# A nanobody on the face of an RlpA-like barrel

The surface covered by this nanobody was a patch of exposed aromatic side chains, bordered by loops, charged residues and a short helical stretch. It belonged to an RlpA-like double-psi beta-barrel domain-containing protein from the Agaricales.

Target sequence: MTTTIFPPSVASTPIDLDKPGPKPIELEPEKRTTHTGRGTWFYPGLGNCGQENTVNDPIIAIPETLYDQNGGSNCGQWIHITDVSTGKVAYGRTADSCPGCGSGDLDMSPEVFQQFTDLSVGEISISWYFLPQGESPPS

Starting nanobody: EVQLVESGGGLVQTGGSLRLSCTASGSMSSINQMGWYRQVPGTQYELVAGITSNGILIYEDSVKGRFTISRDNAKNTLYLQMNSLKPEDTGMYYCAGRDRSTMRWSWGQGTQVTVSS

The predicted pose of the binder on its target:
């Protein structure tokens, strides 16, 4: 009796239980958010993600407001970056926060910025998005 | 709108030394990152050495131990001491500085360094 009290009293109210059963514990991929802004470059050092970086490391400082909103969870997350004027693409790994950045700006290590253009240019217009957590750039 | 002017370049033999200076036309107090860059015509600019207002020093691997960057805020001047010069150090050397608030880089016109064998 008591056990019967707890069958899912409606094992029979299934709604299309069949088939596309939920995959167990698979996280939904985050939707890609595309940002636009300016890309600049800076001298890396000890960043907010706690690692010492050099000018040859392919790292990015993201806007401080975004870094703080996400509680540092972007540390180590890769970013796909497009130079809007040329269509060139490069990737950088989030390693720092950028207090001087506005929304959509990225501050790049020289290694990343030089994939787009000479450092003497100073800034470029960019479009960018994070890769999913744990994902690395192609090749 | 700080203007940067380099000086101290010239011709020197392998193993010699030069000291480059970069003088700002105004106070460097708003410039939180400065550095020296070099270029052989037809190539990208190479970062040689950099210094930040909070004391980070950066050197390109090929100059580490030979070159020393320093900053004298009272004189609004950035220096590059270059020792043990090699022919591959030949190039046009540029001073650059970034404004803290605009994040824009200002560049000097360059000074030529030529190292003969």
């Amino acid at each position: 009796m008591t056990t019967t009290i707890f069958p899912p009293s409606v094992a029979s109210t299934p709604i299309d239980l069949d088939k596309p059963g939920p995959k167990p514990i698979e996280l939904e991929p985050e939707k890609r958010t595309t940002h636009t802004g300016r890309g600049t470059w800076f001298y890396p050092g000890l960043g907010n993600c706690g690692q010492e970086n050099t000018v040859n490391d392919p790292i990015i400082a993201i806007p401080e407001t975004l870094y703080d909103q996400n509680g540092g969870s972007n540390c180590g997350q890769w970013i796909h970056i497009t130079d809007v004027s040329t269509g060139k693409v490069a990737y950088g790994r989030t390693a720092d926060s950028c207090p001087g950045c506005g929304s959509g700006d990225l501050d790049m290590s020289p290694e990343v910025f030089q994939q787009f253009t000479d450092l003497s240019v100073g800034e470029i217009s960019i479009s960018w998005y994070f890769l999913p957590q744990g994902e690395s750039p192609p090749s | 709108e700080v203007q940067l002017v380099e000086s101290g370049g010239g011709l020197v033999q392998t193993g010699g030394s030069l000291r480059l200076s970069c003088t700002a036309s105004g106070s460097m107090s708003s410039i939180n990152q400065m550095g020296w860059y070099r270029q052989v015509p037809g190539t990208q600019y190479e970062l040689v050495a950099g210094i930040t207002s909070n004391g980070i020093l950066i050197y390109e691997d090929s100059v580490k131990g030979r070159f020393t960057i320093s900053r004298d805020n009272a004189k609004n001047t950035l220096y590059l001491q270059m020792n043990s010069l090699k022919p591959e150090d030949t190039g046009m050397y540029y001073c650059a500085g970034r404004d803290r608030s605009t994040m824009r880089w200002s560049w000097g016109q360059g000074t030529q360094v030529t190292v003969s064998s």

Numbering runs sequentially along each chain and follows no antibody scheme. All structures and binding effects here, however plausible, were computed and not measured.

The target's Trp41, Phe42 and Tyr43 formed the middle of the patch. In the starting design, CDR1, CDR2 and the framework gathered around that tyrosine, and the framework also reached the target's Gln114, Leu119 and Ser120. CDR3 lay across Trp41 and out toward the target's Arg38, Asp107 and Glu123. Each mutant was made from the best design so far and compared with it.

## The charged edges under CDR3 and CDR2

For Arg104→Leu in CDR3, predicted binding to the target was higher. The arginine had formed a salt bridge with the target's Glu123, but it also sat near the positive charge of the target's Arg38. Leucine simply rested against Glu123. The binder's Met103 gained the target's Thr40 and let go of Asp107, and hydrogen bonds from the binder's Met34 and Gln44 disappeared. Relief from repulsion may have outweighed these losses. Leu104 was carried forward.

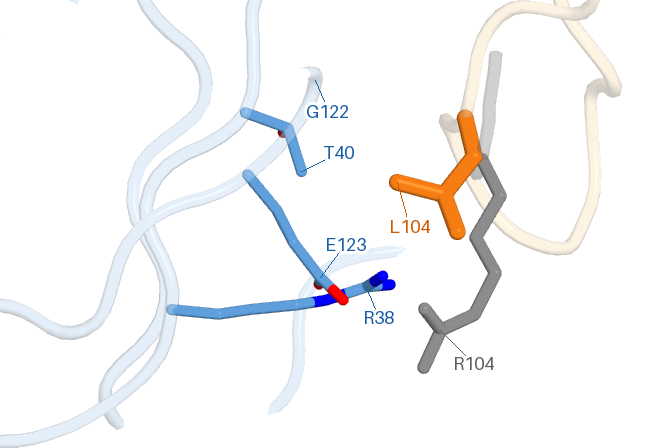
Arg104→Leu beside the target's Arg38, Thr40, Gly122 and Glu123, with the old side chain gray, the new one orange and the target's residues blue. The close-ups each come from a single predicted structure, whose polar contacts are dashed; only those that persist from model to model count as bonds in the text.

Once the binder acquired Ile56→Lys in CDR2, the complex was predicted to be more stable. Isoleucine had made no lasting contact, whereas lysine reached the target's Glu52 and formed a salt bridge. An idle position had apparently found a complementary charge at no cost to other contacts, and Lys56 was kept as well.

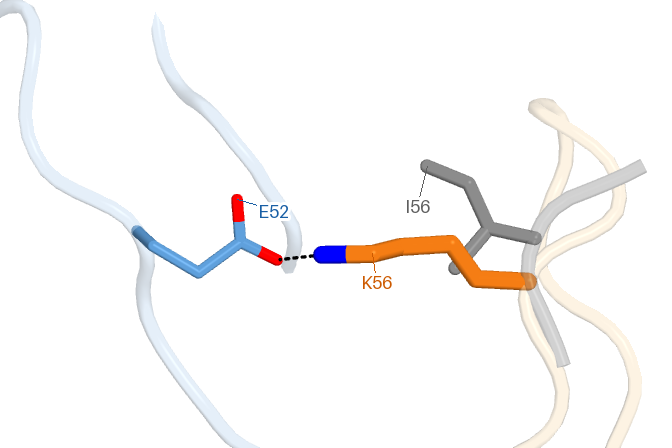
Ile56→Lys with the target's Glu52.

The Leu104→Phe mutant came out of the prediction as a looser binder than the best design so far. Leucine had lain against the target's Glu123, but phenylalanine found no steady partner. The rigid ring presumably suited this spot less well than a branched aliphatic chain, so leucine stayed.

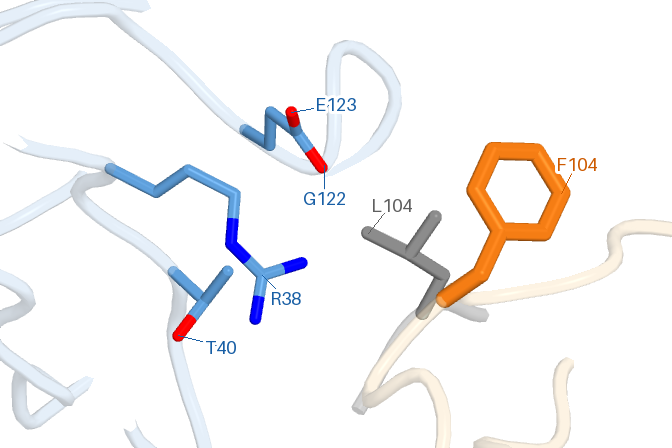
Leu104→Phe near the target's Arg38, Thr40, Gly122 and Glu123.

## CDR3 around the target's Asp107

For the Arg98→Asn mutant, the predicted strength of binding shrank sharply. This CDR3 arginine had leaned on the target's Phe42 while forming a salt bridge with Asp107. With asparagine, which is short and neutral, the binder could not be placed reliably at all. Arg98 therefore looked like an anchor, and it was retained.

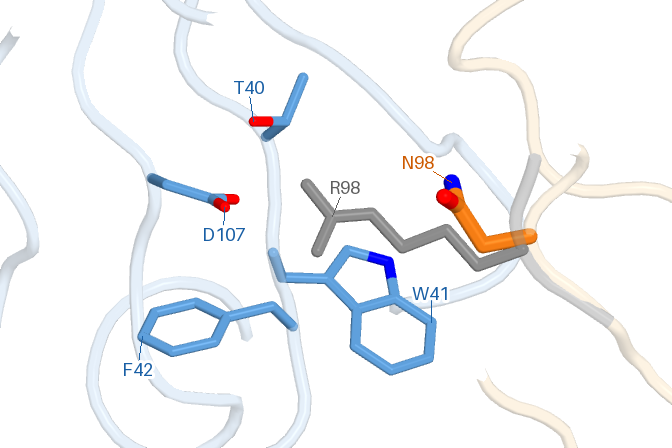
Arg98→Asn, with the mutant laid onto the earlier design's pose, beside the target's Thr40, Trp41, Phe42 and Asp107.

The effect of Met103→Arg on predicted binding, judged against the best design so far, was a large reduction. Methionine had nestled against the target's Cys98, Gly100 and Cys101. Arginine instead formed a salt bridge with the target's Asp107, and the binder took a different pose. The new ion pair seemed a poor exchange for a snug nonpolar fit, particularly as the binder's Arg98 had already paired with that aspartate. Methionine remained.

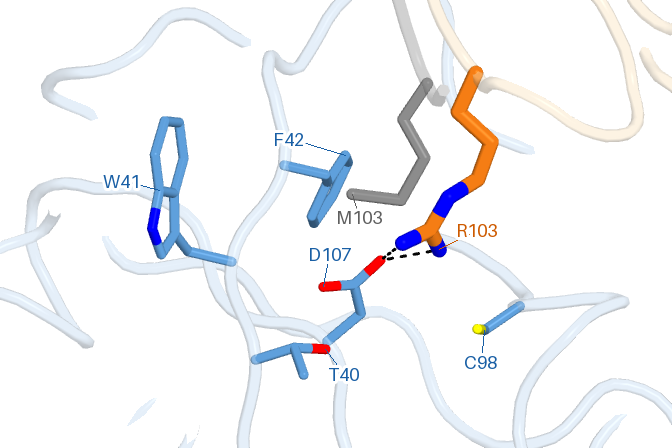
Met103→Arg, with the old binder laid onto the new pose, near the target's Thr40, Trp41, Phe42, Cys98 and Asp107.

## The surface facing the target's Trp41 and Tyr43

The Met34→Leu mutant, in CDR1, probably bound less strongly, according to the model. Both side chains had only marginal contact with the target's Tyr43, so the interface did not explain the drop. This position usually points into a nanobody's core, where a change of shape might have disturbed the loop. The mutation was dropped.

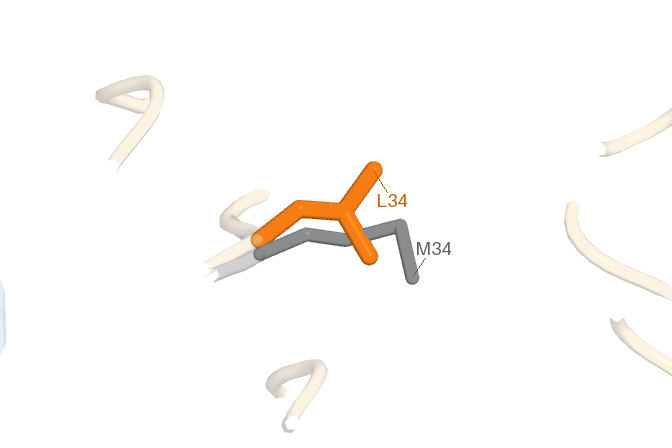
Met34→Leu, with no target residue close enough to be drawn.

For Trp105→Ile in CDR3, predicted binding was far lower. Tryptophan had pressed against the target's Trp41 and Tyr43 and made a hydrogen bond to the backbone of Trp41. The isoleucine mutant had no dependable docking arrangement. Isoleucine offers neither a broad ring nor a side-chain hydrogen-bond donor, and either loss could have mattered. Trp105 stayed.

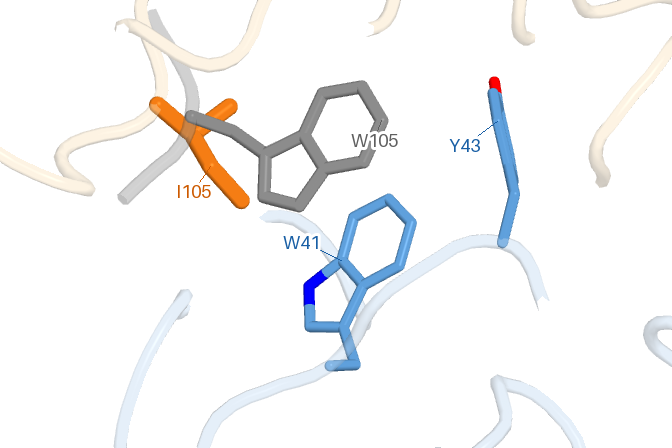
Trp105→Ile, with the mutant laid onto the earlier design's pose, beside the target's Trp41 and Tyr43.

With Gly50→Leu in CDR2, the complex was expected to be less stable. Glycine had only grazed the target's Tyr43. Leucine made fuller contact with it, but the binder's Leu47 lost its hold on the target's Val55. The added bulk may have propped the surfaces apart, and it was not kept.

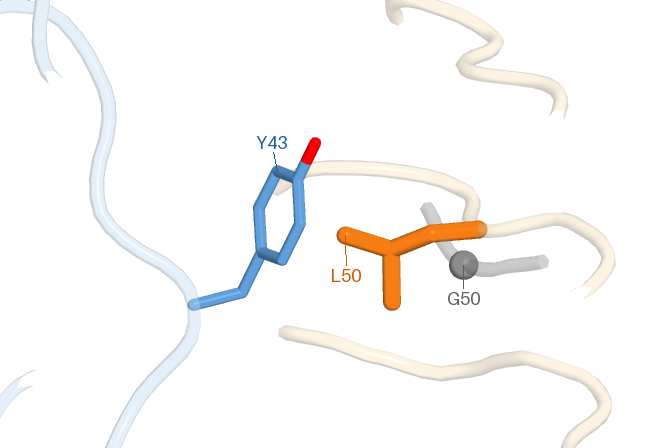
Gly50→Leu next to the target's Tyr43.

The Gly35→Glu mutant was modelled as a far looser binder than the best design so far. This CDR1 glycine also lay just within reach of the target's Tyr43, and with glutamate no convincing complex emerged. A carboxylate would probably have been both crowded and stripped of water among the target's aromatic rings. Glycine was retained.

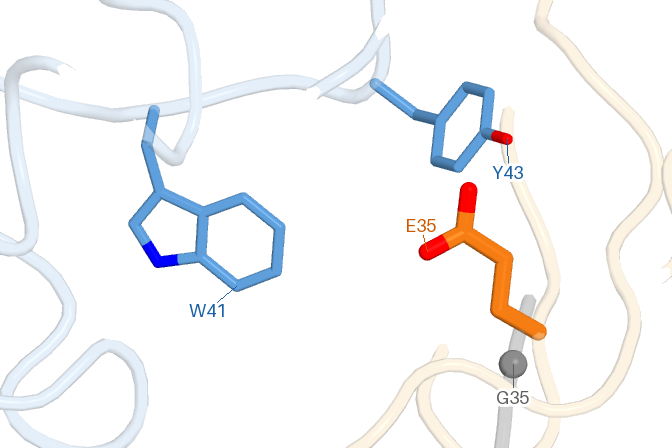
Gly35→Glu near the target's Trp41 and Tyr43.

For the Arg98→His mutant, the computed strength of binding declined. Histidine only brushed the target's Trp41 and Phe42, and the salt bridge to Asp107 was gone. The binder's Met103 also lost the target's Cys101, and its Trp107 lost Leu119. Histidine cost less than asparagine had, but both results suggested a need for arginine's reach and charge, and Arg98 stayed.

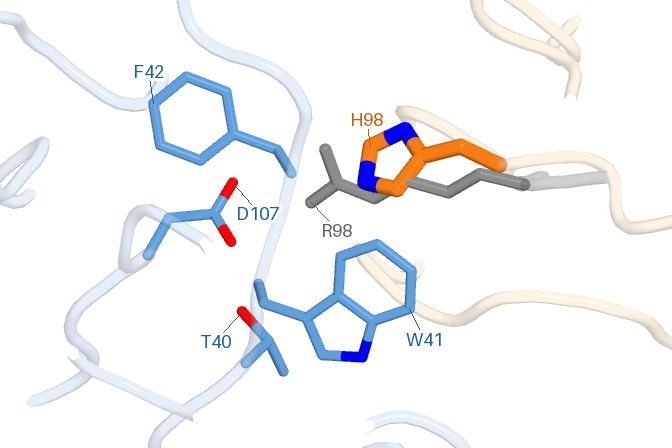
Arg98→His with the target's Thr40, Trp41, Phe42 and Asp107.

The predicted effect of Gly50→Glu was a large reduction in binding. Where glycine had sat lightly beside the target's Tyr43, glutamate left the binder without a trustworthy pose. It fared worse than leucine here, plausibly because it added a buried charge to the crowding, and it too was discarded.

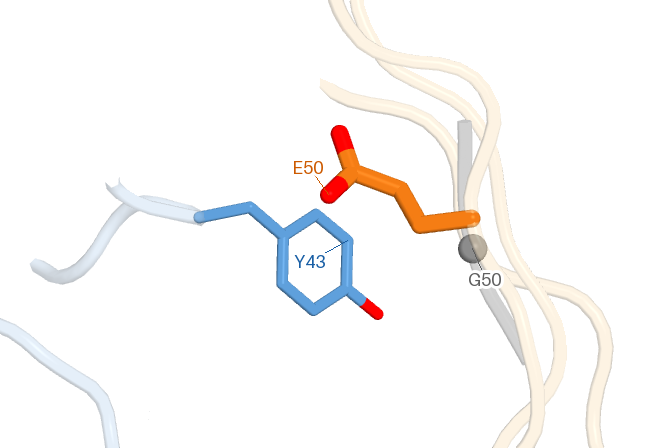
Gly50→Glu next to the target's Tyr43.

The Gly35→Leu mutant probably bound less strongly in the model. Leucine touched the target's Trp41 and Tyr43 far more than glycine had, but the binder's Tyr37 and Trp105 lost their packing against Tyr43, and its Leu47 left the target's Val55. Together with the glutamate result, this suggested that the space above Gly35 was best left empty, and so it remained.

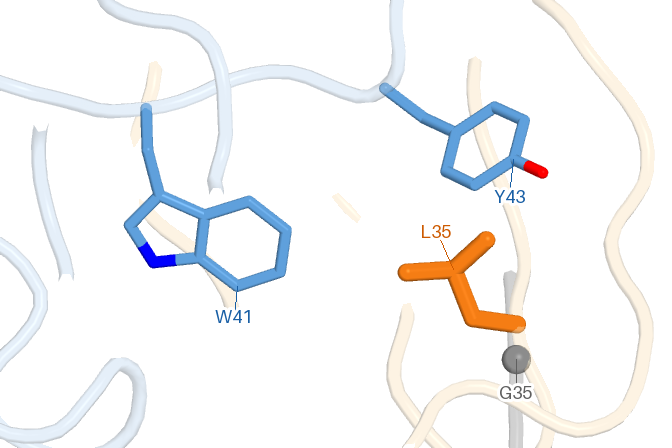
Gly35→Leu beside the target's Trp41 and Tyr43.

## CDR2 along the Tyr43 loop, and the CDR3 edge

For Ile58→Lys in CDR2, predicted binding was higher. Isoleucine had offered only a nonpolar contact with the target's Tyr43. Lysine preserved it, while adding hydrogen bonds to the backbone of the target's Pro44 and Asn53 and a salt bridge with Glu52. Its hydrocarbon stem and charged tip seemed well matched to a ring bordered by polar groups.

The neighbors adjusted too. The binder's Ser53 formed a backbone hydrogen bond with Tyr43, its Thr52 met the target's Pro44, and its Gln44 met Gln114. Its Gln33 and Tyr37 stopped packing against Tyr43, and Lys56 gave up its bridge to Glu52. This mutant, carrying Leu104, Lys56 and Lys58, became the best design so far.

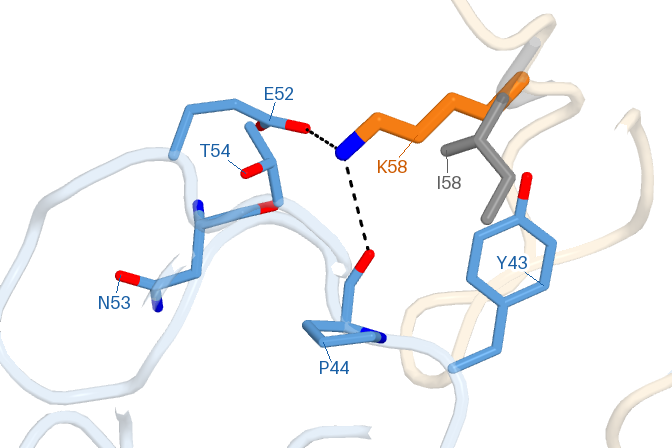
Ile58→Lys, with the old binder laid onto the new pose, among the target's Tyr43, Pro44, Glu52, Asn53 and Thr54.

With Ile51→Leu in CDR2, the complex was predicted to be about as stable as before. Either residue made only glancing contact with the target's Tyr43. Hydrogen bonds from the binder's Tyr45 to the target's Gln114 and from its Lys58 to Pro44 lapsed without evident cost. The conservative swap offered no gain, so isoleucine stayed.

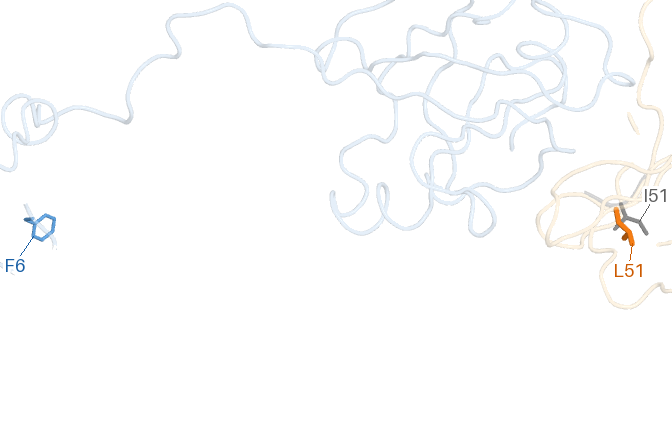
Ile51→Leu, with the target's Phe6 drawn.

The Leu104→Ala mutant was computed to be much looser than the best design so far. Leucine had by now covered the target's Gly122 and Glu123, and alanine held neither. Farther away, the binder's Gln44, Lys58 and Glu60 lost contacts with the target's Gln114, Pro44 and Val55, respectively. With arginine, phenylalanine and alanine all behind it, the retained leucine suggested a preference for a neutral side chain of medium size.

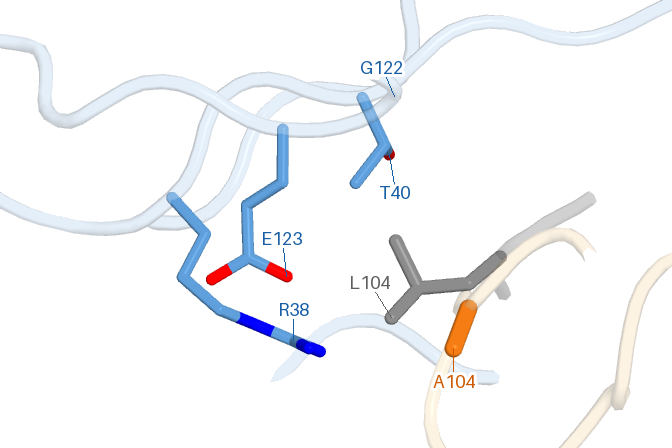
Leu104→Ala near the target's Arg38, Thr40, Gly122 and Glu123.

For the Thr52→Phe mutant in CDR2, the predicted strength of binding fell steeply. Phenylalanine lay against the same target residues as threonine, namely Tyr43, Pro44 and Gly45, and the binder's Gln33 regained its packing with Tyr43. However, the binder's Ser53 lost its hydrogen bonds to the Tyr43 backbone, and its Lys58 lost the one to Pro44. The ring probably held CDR2 too far from the target's main chain. Threonine was kept.

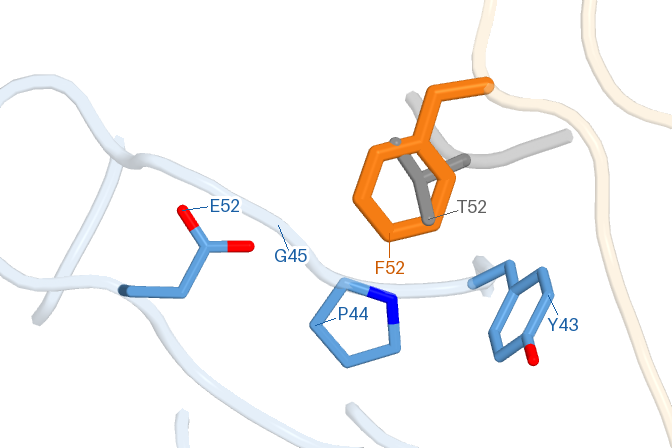
Thr52→Phe against the target's Tyr43, Pro44, Gly45 and Glu52.

The effect of Ile51→Lys on modelled binding was a large reduction. The pose shifted, and position 51 traded its faint contact with the target's Tyr43 for an equally faint one with Ile25. The binder's Lys58 lost its bond to the target's Pro44, and its Met103 left Thr40 and Asp107. Since leucine had been tolerated, this position probably needed a hydrophobic residue to support CDR2 from within. Lysine was not adopted.

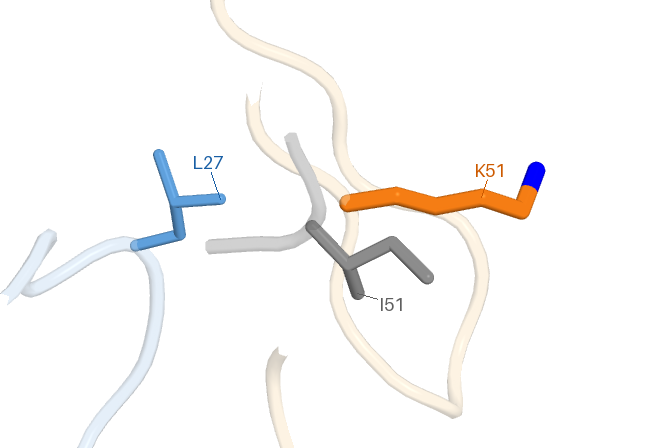
Ile51→Lys, with the old binder laid onto the new pose and the target's Leu27 drawn.

The Gly50→Tyr mutant probably bound far less strongly, by the same reckoning of predicted complexes. Unlike glycine, tyrosine sat firmly against the target's Tyr43 and Val55, and the binder's Gln33 and Tyr37 gained contacts with Tyr43. Yet the binder's Thr52 came away from the target's Tyr43 and Pro44, and its Gln44 from Gln114. As with leucine and glutamate, filling this space seemed to disrupt the surrounding fit, and glycine stayed.

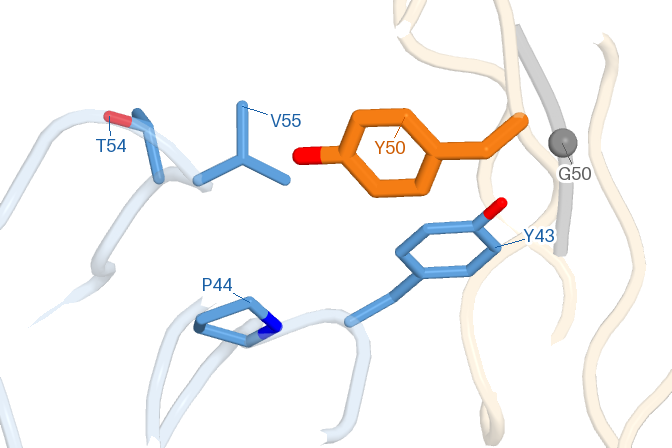
Gly50→Tyr among the target's Tyr43, Pro44, Thr54 and Val55.

## The interface as a whole

The best design overall combined Arg104→Leu, Ile56→Lys and Ile58→Lys. Its complex was modelled with confidence, and its predicted binding was far better than that of the starting nanobody.

Final nanobody: EVQLVESGGGLVQTGGSLRLSCTASGSMSSINQMGWYRQVPGTQYELVAGITSNGKLKYEDSVKGRFTISRDNAKNTLYLQMNSLKPEDTGMYYCAGRDRSTMLWSWGQGTQVTVSS

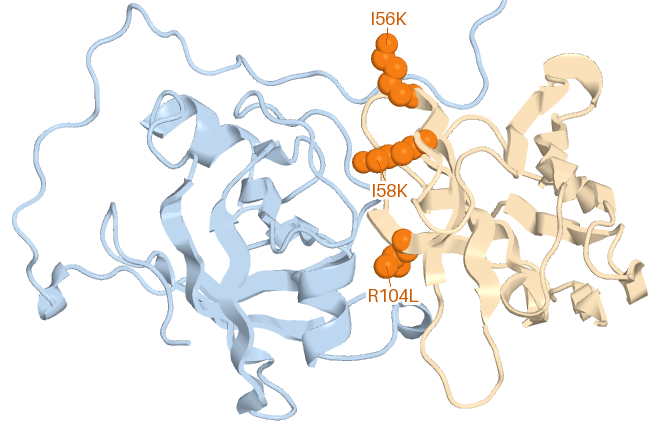
The whole final complex, with the target pale blue, the binder pale orange and the side chains that differ from the start as orange spheres.

## What this target wants from a binder

The predictions favored a CDR3 anchored by a long, positive Arg98 reaching the target's Asp107 and a broad Trp105 lying on the target's Trp41. Beside them, they favored a flexible nonpolar Met103 over the target's Cys98, Gly100 and Cys101, and a medium aliphatic Leu104 over Gly122 and Glu123.

In CDR2, they favored lysine near the target's Glu52, notably at position 58, where it could also touch Tyr43 and bond to the loop backbone. Lys56 helped when introduced, but whether it still mattered after losing its salt bridge was not tested. A compact Thr52 appeared to let the binder's Ser53 reach the target's main chain. The framework's Tyr37, Tyr45, Leu47 and Trp107 completed the contact surface, though none was mutated.

The predictions disfavored bulk or charge at the binder's Gly35 and Gly50, a large ring at 52 or 104, a positive charge at 51 or 103, and shorter side chains at 98, 104 or 105. Even leucine in place of Met34 was unfavorable. Above all, they favored leaving room for the target's Tyr43, since new contacts made by crowding it came with the loss of existing ones.